Biochemist: This site on a bacterial HesB/YadR/YfhF-family protein mixes greasy side chains, strand backbone and acidic residues. How does a nanobody cover the nonpolar parts while leaving the polar groups with partners?

The target is: MLTVTENAQSVVQGLTQGSPEESAGLRIAADDGQFAVTVVAAPQPDDVVVVAGNANVYVAGEVAPALEGQTLDAAETPDGVGFTLAQQA

The starting nanobody is: EVQLVESGGGLVQAGGSLRLFCAASGFTVSSYTMAWLRQAPGKRREWVALINPGGETEYAKSVKDRFTISRDNAKNTVSLQMNSLKPEDTAIYFCAKWSNDGGMFMLSWGQGTQVTVSS

Predicted starting complex, target first:
Amino acid sequence: MLTVTENAQSVVQGLTQGSPEESAGLRIAADDGQFAVTVVAAPQPDDVVVVAGNANVYVAGEVAPALEGQTLDAAETPDGVGFTLAQQA
Amino acid sequence: EVQLVESGGGLVQAGGSLRLFCAASGFTVSSYTMAWLRQAPGKRREWVALINPGGETEYAKSVKDRFTISRDNAKNTVSLQMNSLKPEDTAIYFCAKWSNDGGMFMLSWGQGTQVTVSS
Repeated sequence: MLTVTENAQSVVQGLTQGSPEESAGLRIAADDGQFAVTVVAAPQPDDVVVVAGNANVYVAGEVAPALEGQTLDAAETPDGVGFTLAQQA
Repeated sequence: EVQLVESGGGLVQAGGSLRLFCAASGFTVSSYTMAWLRQAPGKRREWVALINPGGETEYAKSVKDRFTISRDNAKNTVSLQMNSLKPEDTAIYFCAKWSNDGGMFMLSWGQGTQVTVSS
């Protein structure tokens, strides 16, 4: 199961207005043999919903097995935000 | 050098319209997912709209059907048409670029342009 850090939860919640009434969230999928991360207005029917507190994080069903044991983290700067996927320690 | 320069902000009455522009340099806007974000006083920066390389768009629920993101590949610009503006749309609006660099997914933004909607 993908782990989402508190930092990533906070960033996603702010970007997507994370709440029970909003379905916008961060989606992880495959694009041309690589992981792709973006904001979406709603999950796709086959998406796996990741436990991420009040943040909405979705994983395309096709990539969910590849994310087992990985961590989604985020770091903010004045000029942007970076998301990373890394193996859990 | 990658740069994103926003313009077109200003003061507008509720119900009015405004068009924002983002001039990009150092990269080609059609090669990346481009976005508009906004930050109201005392709130976190939030996503508003995006357009992917294929031209597909997505909008935050609060602005859907009122805002339209588009891009001009010849001018290397992205724009945001904002209609039926509300006081709650008052914010600094940022142009942003999504990129993937070896497993780092970066969302980078410019200095922003102020939009103020008066009631």

Structural biologist: All structures and outcomes here come from computation, not from measurement. Numbering runs sequentially along each chain, without an antibody scheme. At the start, the binder's CDR3 pairs with the target strand around V81 and F83, while its framework meets the target helix around L15. We compare each design with the best so far, the reference.

Biochemist: What does L107D do in the binder's CDR3?

Structural biologist: Its predicted effect is strongly negative. Leucine rests against target L15 and V81 and makes a backbone hydrogen bond to V81. With aspartate, no reliable binding arrangement emerges, plausibly because burying a charge among those side chains is costly.

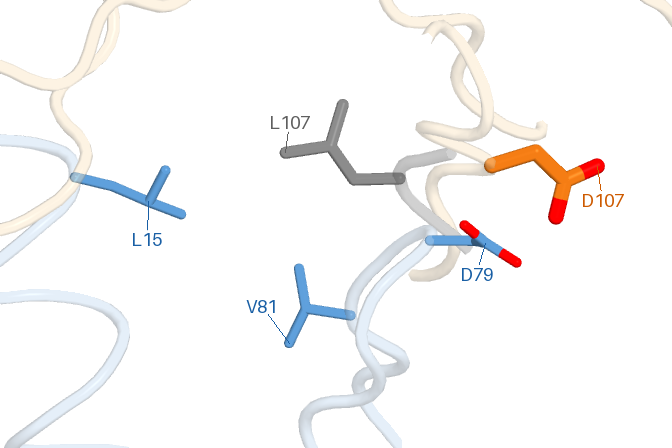
L107D is overlaid on the earlier design's pose, with the old side chain gray, the new one orange and target L15, D79 and V81 blue. Dashes in these pictures mark polar contacts in a single prediction; the discussion ignores those that don't recur across predictions.

Biochemist: And L107F, which stays hydrophobic?

Structural biologist: Also strongly negative, and the binder cannot be placed with confidence. Hydrophobicity alone seems insufficient beside target L15 and V81; leucine's size and shape probably matter too.

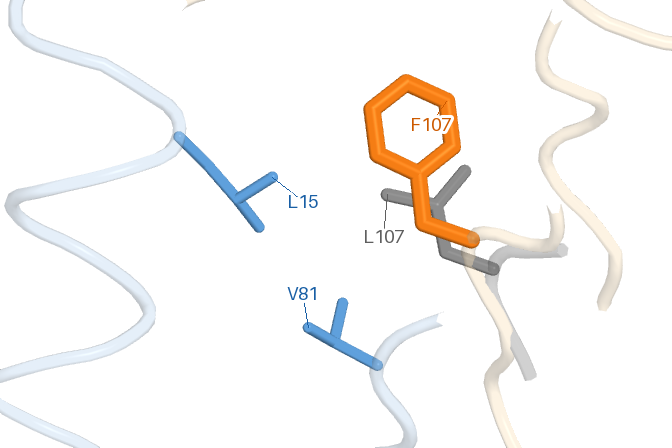
L107F is shown with target L15 and V81.

Biochemist: What about F105W in the same loop?

Structural biologist: The prediction is a large negative effect. Phenylalanine nestles among target F35, V37, F83 and L85, its backbone bonded to F83. Tryptophan leaves the complex uncertain, and I suspect its double ring is too big for that cluster.

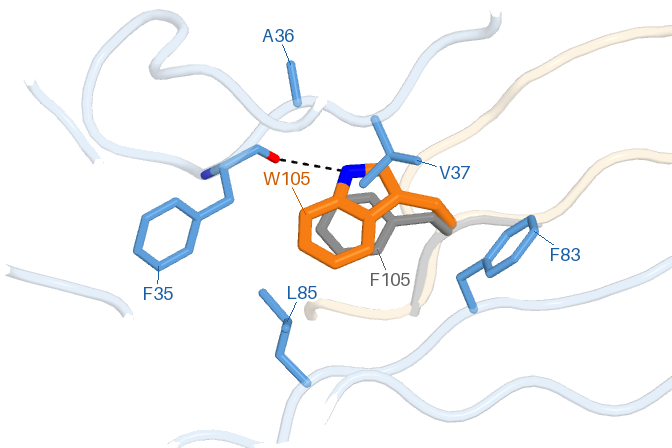
F105W is shown among target F35, V37, F83 and L85.

Biochemist: How does E58I in CDR2 fare?

Structural biologist: The predicted effect is strongly negative. Glutamate only grazes target A41, yet isoleucine yields no dependable pose. That slight contact does not explain so large a change.

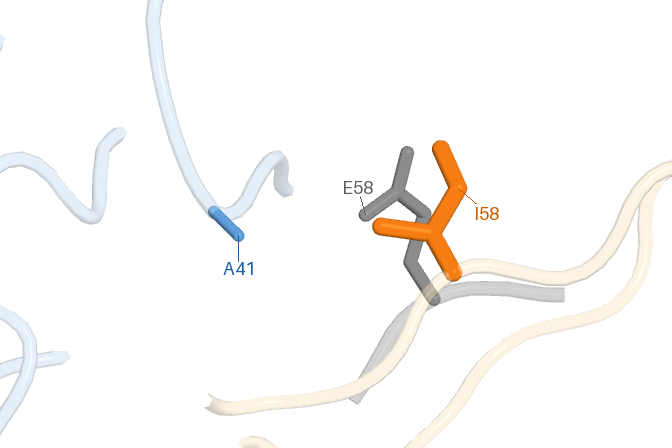
E58I is shown with target A41.

Biochemist: Back in CDR3, what happens with W98F?

Structural biologist: It has a large negative effect in the prediction. Tryptophan lies against target L26, V37 and F83, whereas the phenylalanine design has no convincing placement. A single ring may be unable to span that patch.

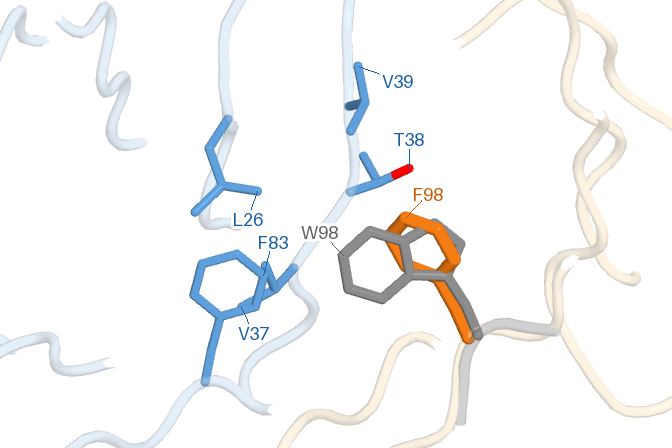
W98F is shown with target L26, V37, T38, V39 and F83.

Biochemist: And P53R in CDR2?

Structural biologist: The predicted effect is positive, so this becomes the reference. Proline has no consistent target contact, while arginine just reaches target D31 and D32, suggesting a favorable attraction between charges. Elsewhere, binder R44 gains a salt bridge to target E76 and binder W47 meets target V40, though binder W109 loses its packing against target V81. The benefit may therefore be partly indirect.

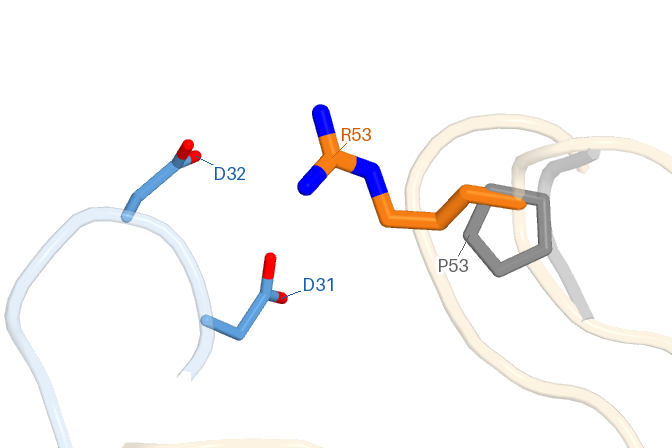
P53R is shown with target D31 and D32.

Biochemist: With that carried forward, what does L50V do in CDR2?

Structural biologist: Its predicted effect is positive, and it joins P53R in the reference. Leucine presses on target V39; valine only brushes T38 and V39. Binder W47 gains packing against target T16 and A24, and binder E46 hydrogen-bonds to target Q17, while binder W98 loses a bond to the target's V37 backbone. The smaller residue may let its neighbors settle closer.

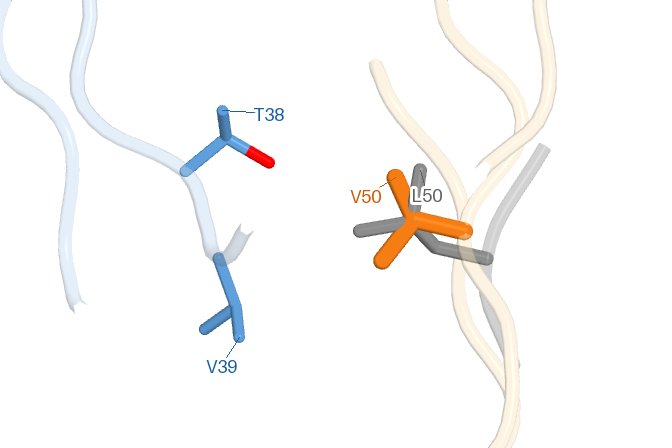
L50V is shown with target T38 and V39.

Biochemist: What comes of M104H in CDR3?

Structural biologist: It is predicted to be neutral, and the reference stands. Histidine lies against target T84 as methionine does, so that contact does not appear to need methionine.

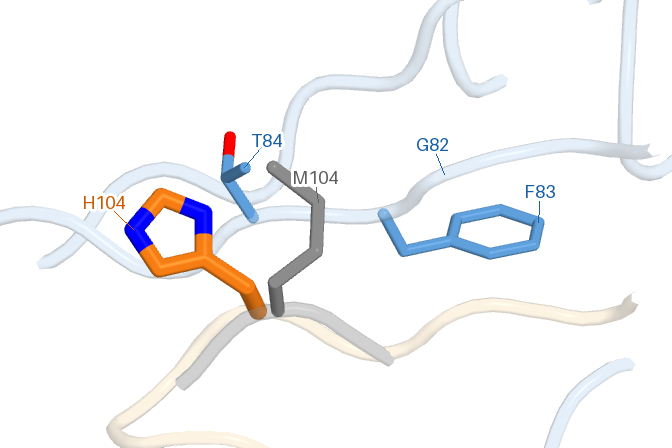
M104H is shown with target G82, F83 and T84.

Biochemist: What if CDR2 takes V50W?

Structural biologist: The effect is predicted to be negative. In place of valine's light contacts, tryptophan hydrogen-bonds to the target's V39 backbone, and binder E58 gains contact with target A41. But binder W47 loses target A24, and binder W98 loses target L26. Bulk here seems to disturb neighboring packing, consistent with valine's advantage over leucine.

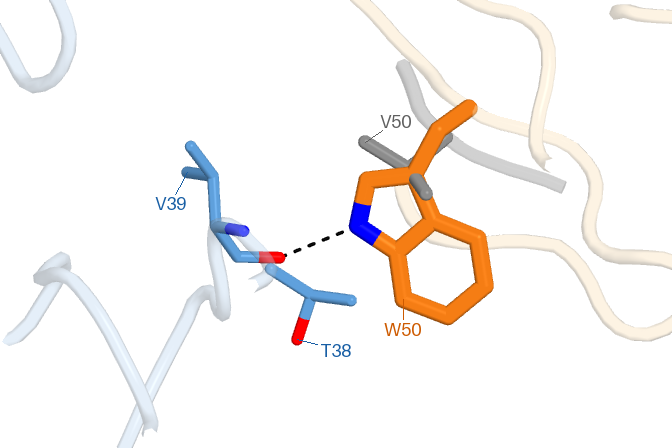
V50W is shown with target T38 and V39.

Biochemist: How about adding a hydroxyl in CDR3 with F105Y?

Structural biologist: There is essentially no predicted change, so phenylalanine stays. Tyrosine keeps the same hydrophobic partners and the backbone bond to target F83. Binder K61 gains contact with target E21, while binder E46 lets go of target Q17 and binder N100 loses its bond to target F35. The cluster apparently accepts either six-membered ring.

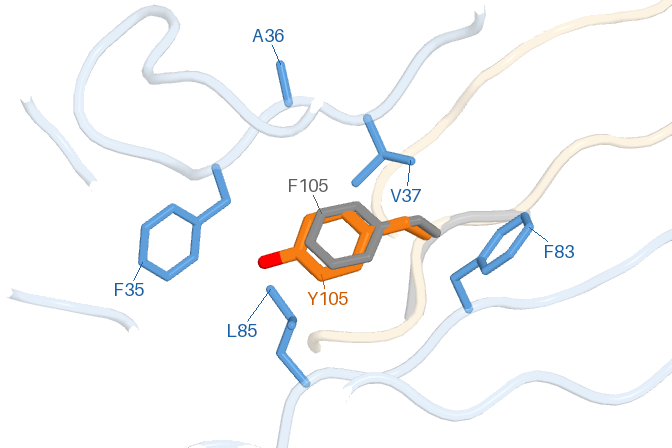
F105Y is shown among target F35, V37, F83 and L85.

Biochemist: And W98M, a flexible side chain in that loop?

Structural biologist: Strongly negative in the prediction. The reference tryptophan covers target L26, V37, T38 and F83, and methionine gives no trustworthy complex. Together with W98F, this suggests a need for the broad indole ring.

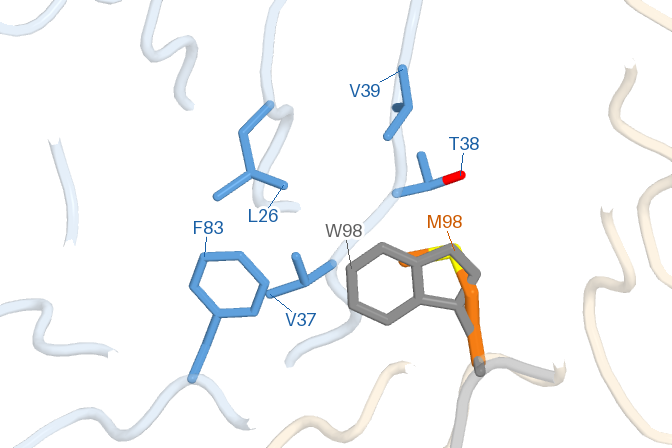
W98M is shown with target L26, V37, T38, V39 and F83.

Biochemist: What does E58W do in CDR2?

Structural biologist: Its predicted effect is large and negative. In the current reference, glutamate leans on target V40 and hydrogen-bonds to the backbone of A41. With tryptophan the pose is unresolved; perhaps a bulky, largely nonpolar group cannot replace that polar contact.

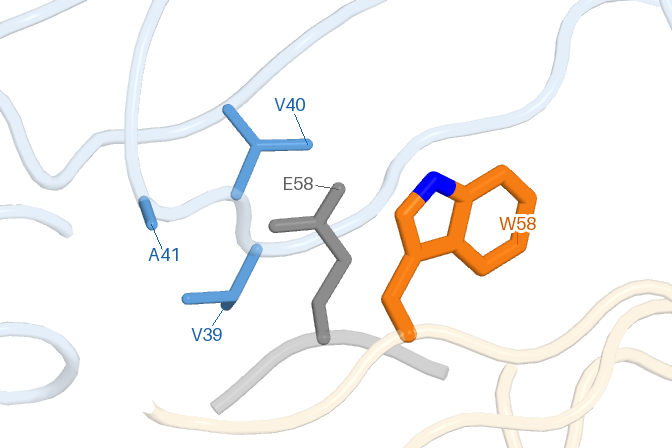
E58W is shown with target V39, V40 and A41.

Biochemist: How does the CDR3 substitution M106N compare?

Structural biologist: It comes out neutral and is not kept. Methionine sits against target V81 and G82, whereas asparagine only skims those and T77. The salt bridge from binder R44 to target E76 goes, as does binder W109's packing against target D79, so these contacts seem dispensable here.

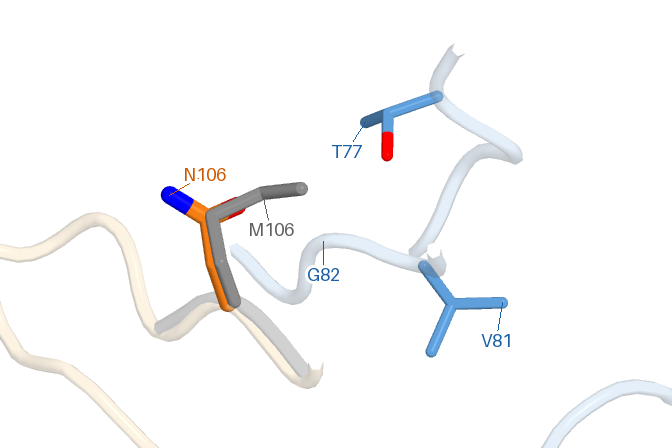
M106N is shown with target T77, V81 and G82.

Biochemist: And M104S nearby?

Structural biologist: The predicted effect is again neutral, leaving the reference unchanged. Serine trades methionine's packing against target T84 for glancing contact with F83 and T84. This side chain probably contributes little.

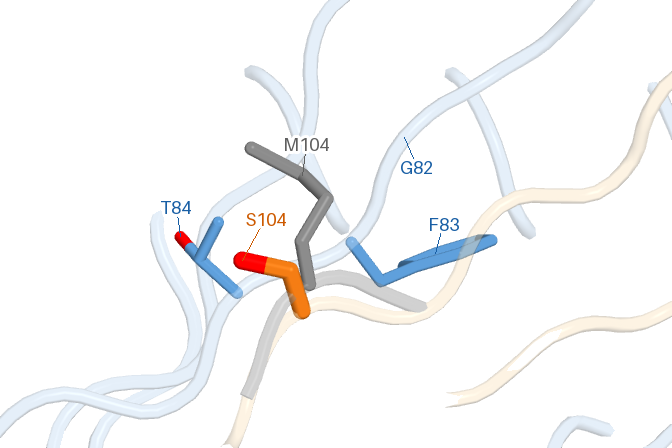
M104S is shown with target G82, F83 and T84.

Biochemist: What about G103N, also in CDR3?

Structural biologist: Here the predicted effect is positive, and the reference becomes L50V/P53R/G103N. Glycine hardly engages target F83, T84 and L85. Asparagine rests against L85 and forms a backbone-to-backbone hydrogen bond with it, apparently extending the strand pairing. Glycine could in principle make that bond, so asparagine may help by restricting the loop's flexibility.

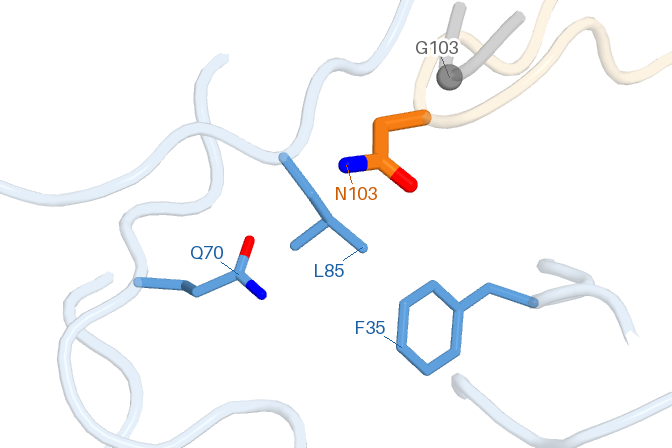
G103N is shown with target F35, Q70 and L85.

Biochemist: What does M104H do on this new background?

Structural biologist: It remains neutral in the prediction, and methionine stays. Either residue contacts target T84, and the neighboring asparagine reveals no preference between them.

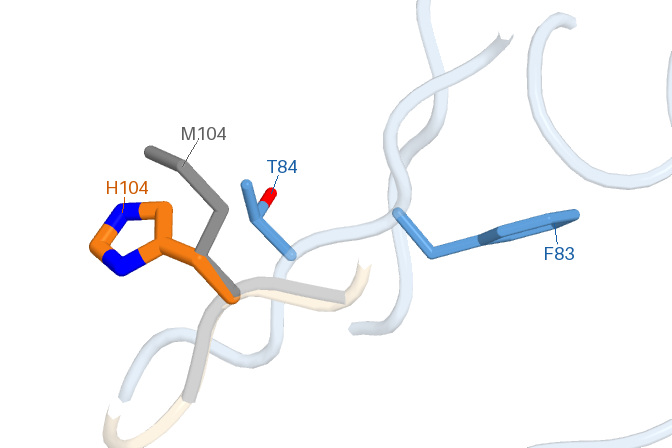
M104H is shown with target F83 and T84.

Biochemist: And F105I, swapping the ring for a branched chain?

Structural biologist: A negative effect is predicted. Isoleucine keeps target F35 and V37 and the backbone bond to F83, but no longer packs against F83 or L85. Binder N103 also loses its bond and packing with target L85. New contacts from binder R53, N100 and M104 to target D31, Q34 and G82, respectively, do not compensate. Isoleucine seems too short to fill the cluster.

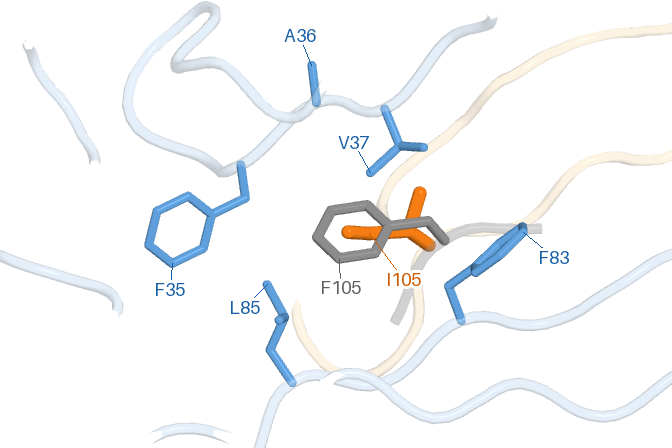
F105I is shown among target F35, V37, F83 and L85.

Biochemist: What happens when E58G removes that CDR2 side chain?

Structural biologist: The predicted effect is negative. Glutamate's contact with target V40 and its bond to A41 disappear, and glycine offers no stable replacement. Isoleucine and tryptophan cost more against their own references, so losing glutamate may be one penalty and adding nonpolar bulk another.

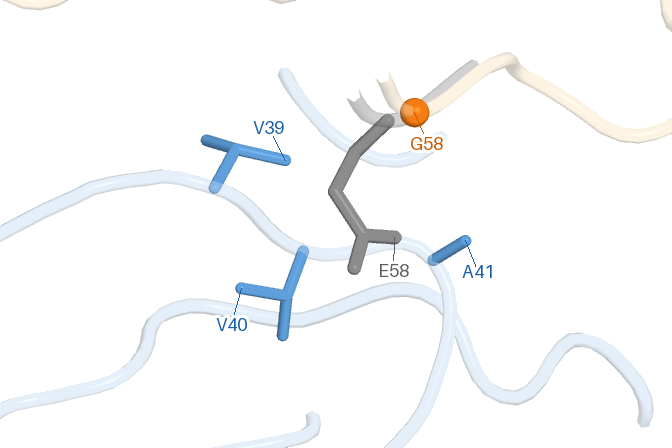
E58G is shown with target V39, V40 and A41.

Biochemist: And S108R in CDR3?

Structural biologist: The prediction is about unchanged, so serine stays. It lightly touches target D79 and G80, while arginine forms a salt bridge with D79. The cost of desolvating and ordering arginine may cancel the attraction.

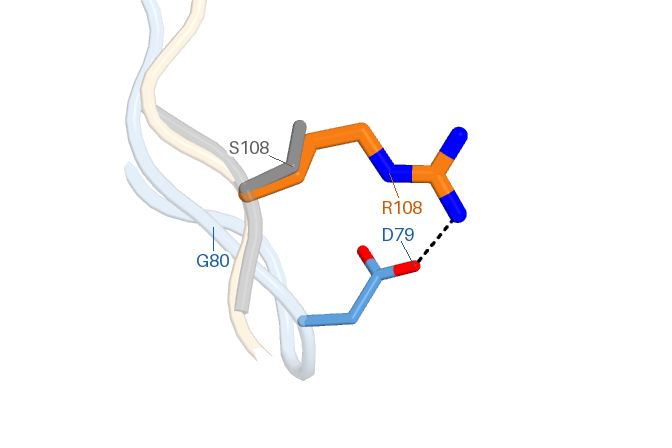
S108R is shown with target D79 and G80.

Biochemist: Which design is best overall?

Structural biologist: L50V/P53R/G103N, whose predicted effect relative to the start is strongly positive. Its interface is confidently modelled, and binder R53 now makes a salt bridge with target D31.

Its sequence is: EVQLVESGGGLVQAGGSLRLFCAASGFTVSSYTMAWLRQAPGKRREWVAVINRGGETEYAKSVKDRFTISRDNAKNTVSLQMNSLKPEDTAIYFCAKWSNDGNMFMLSWGQGTQVTVSS

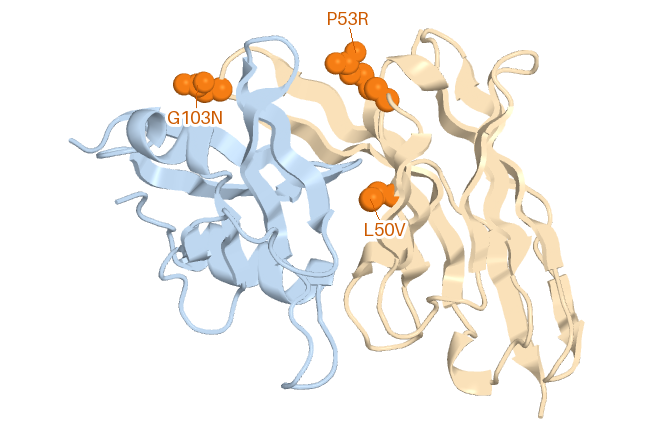
The whole final complex has the target in pale blue and the binder in pale orange, with the L50V/P53R/G103N side chains as orange spheres.

Biochemist: So what does this target want from a binder?

Structural biologist: The predictions favor a CDR3 that pairs its backbone with target D79, V81, F83 and L85 and supplies closely fitted hydrophobic side chains. On the binder, that means tryptophan at 98, phenylalanine or tyrosine at 105 and leucine at 107, with asparagine at 103 extending the pairing. Framework R44, W47 and W109 also line the interface, though no substitution tests them.

In the binder's CDR2, the predictions favor a small valine at 50, arginine at 53 facing the target's acidic pair, and glutamate at 58. Binder positions 104, 106 and 108 tolerate the polar substitutions tried, without gain. What the predictions disfavor is a negative charge or a ring at 107, a smaller residue at 98, a double ring or short branched chain at 105, bulk at 50, and glycine or nonpolar bulk at 58. An added hydrogen bond or salt bridge does not by itself promise better predicted binding, especially if the surrounding packing suffers.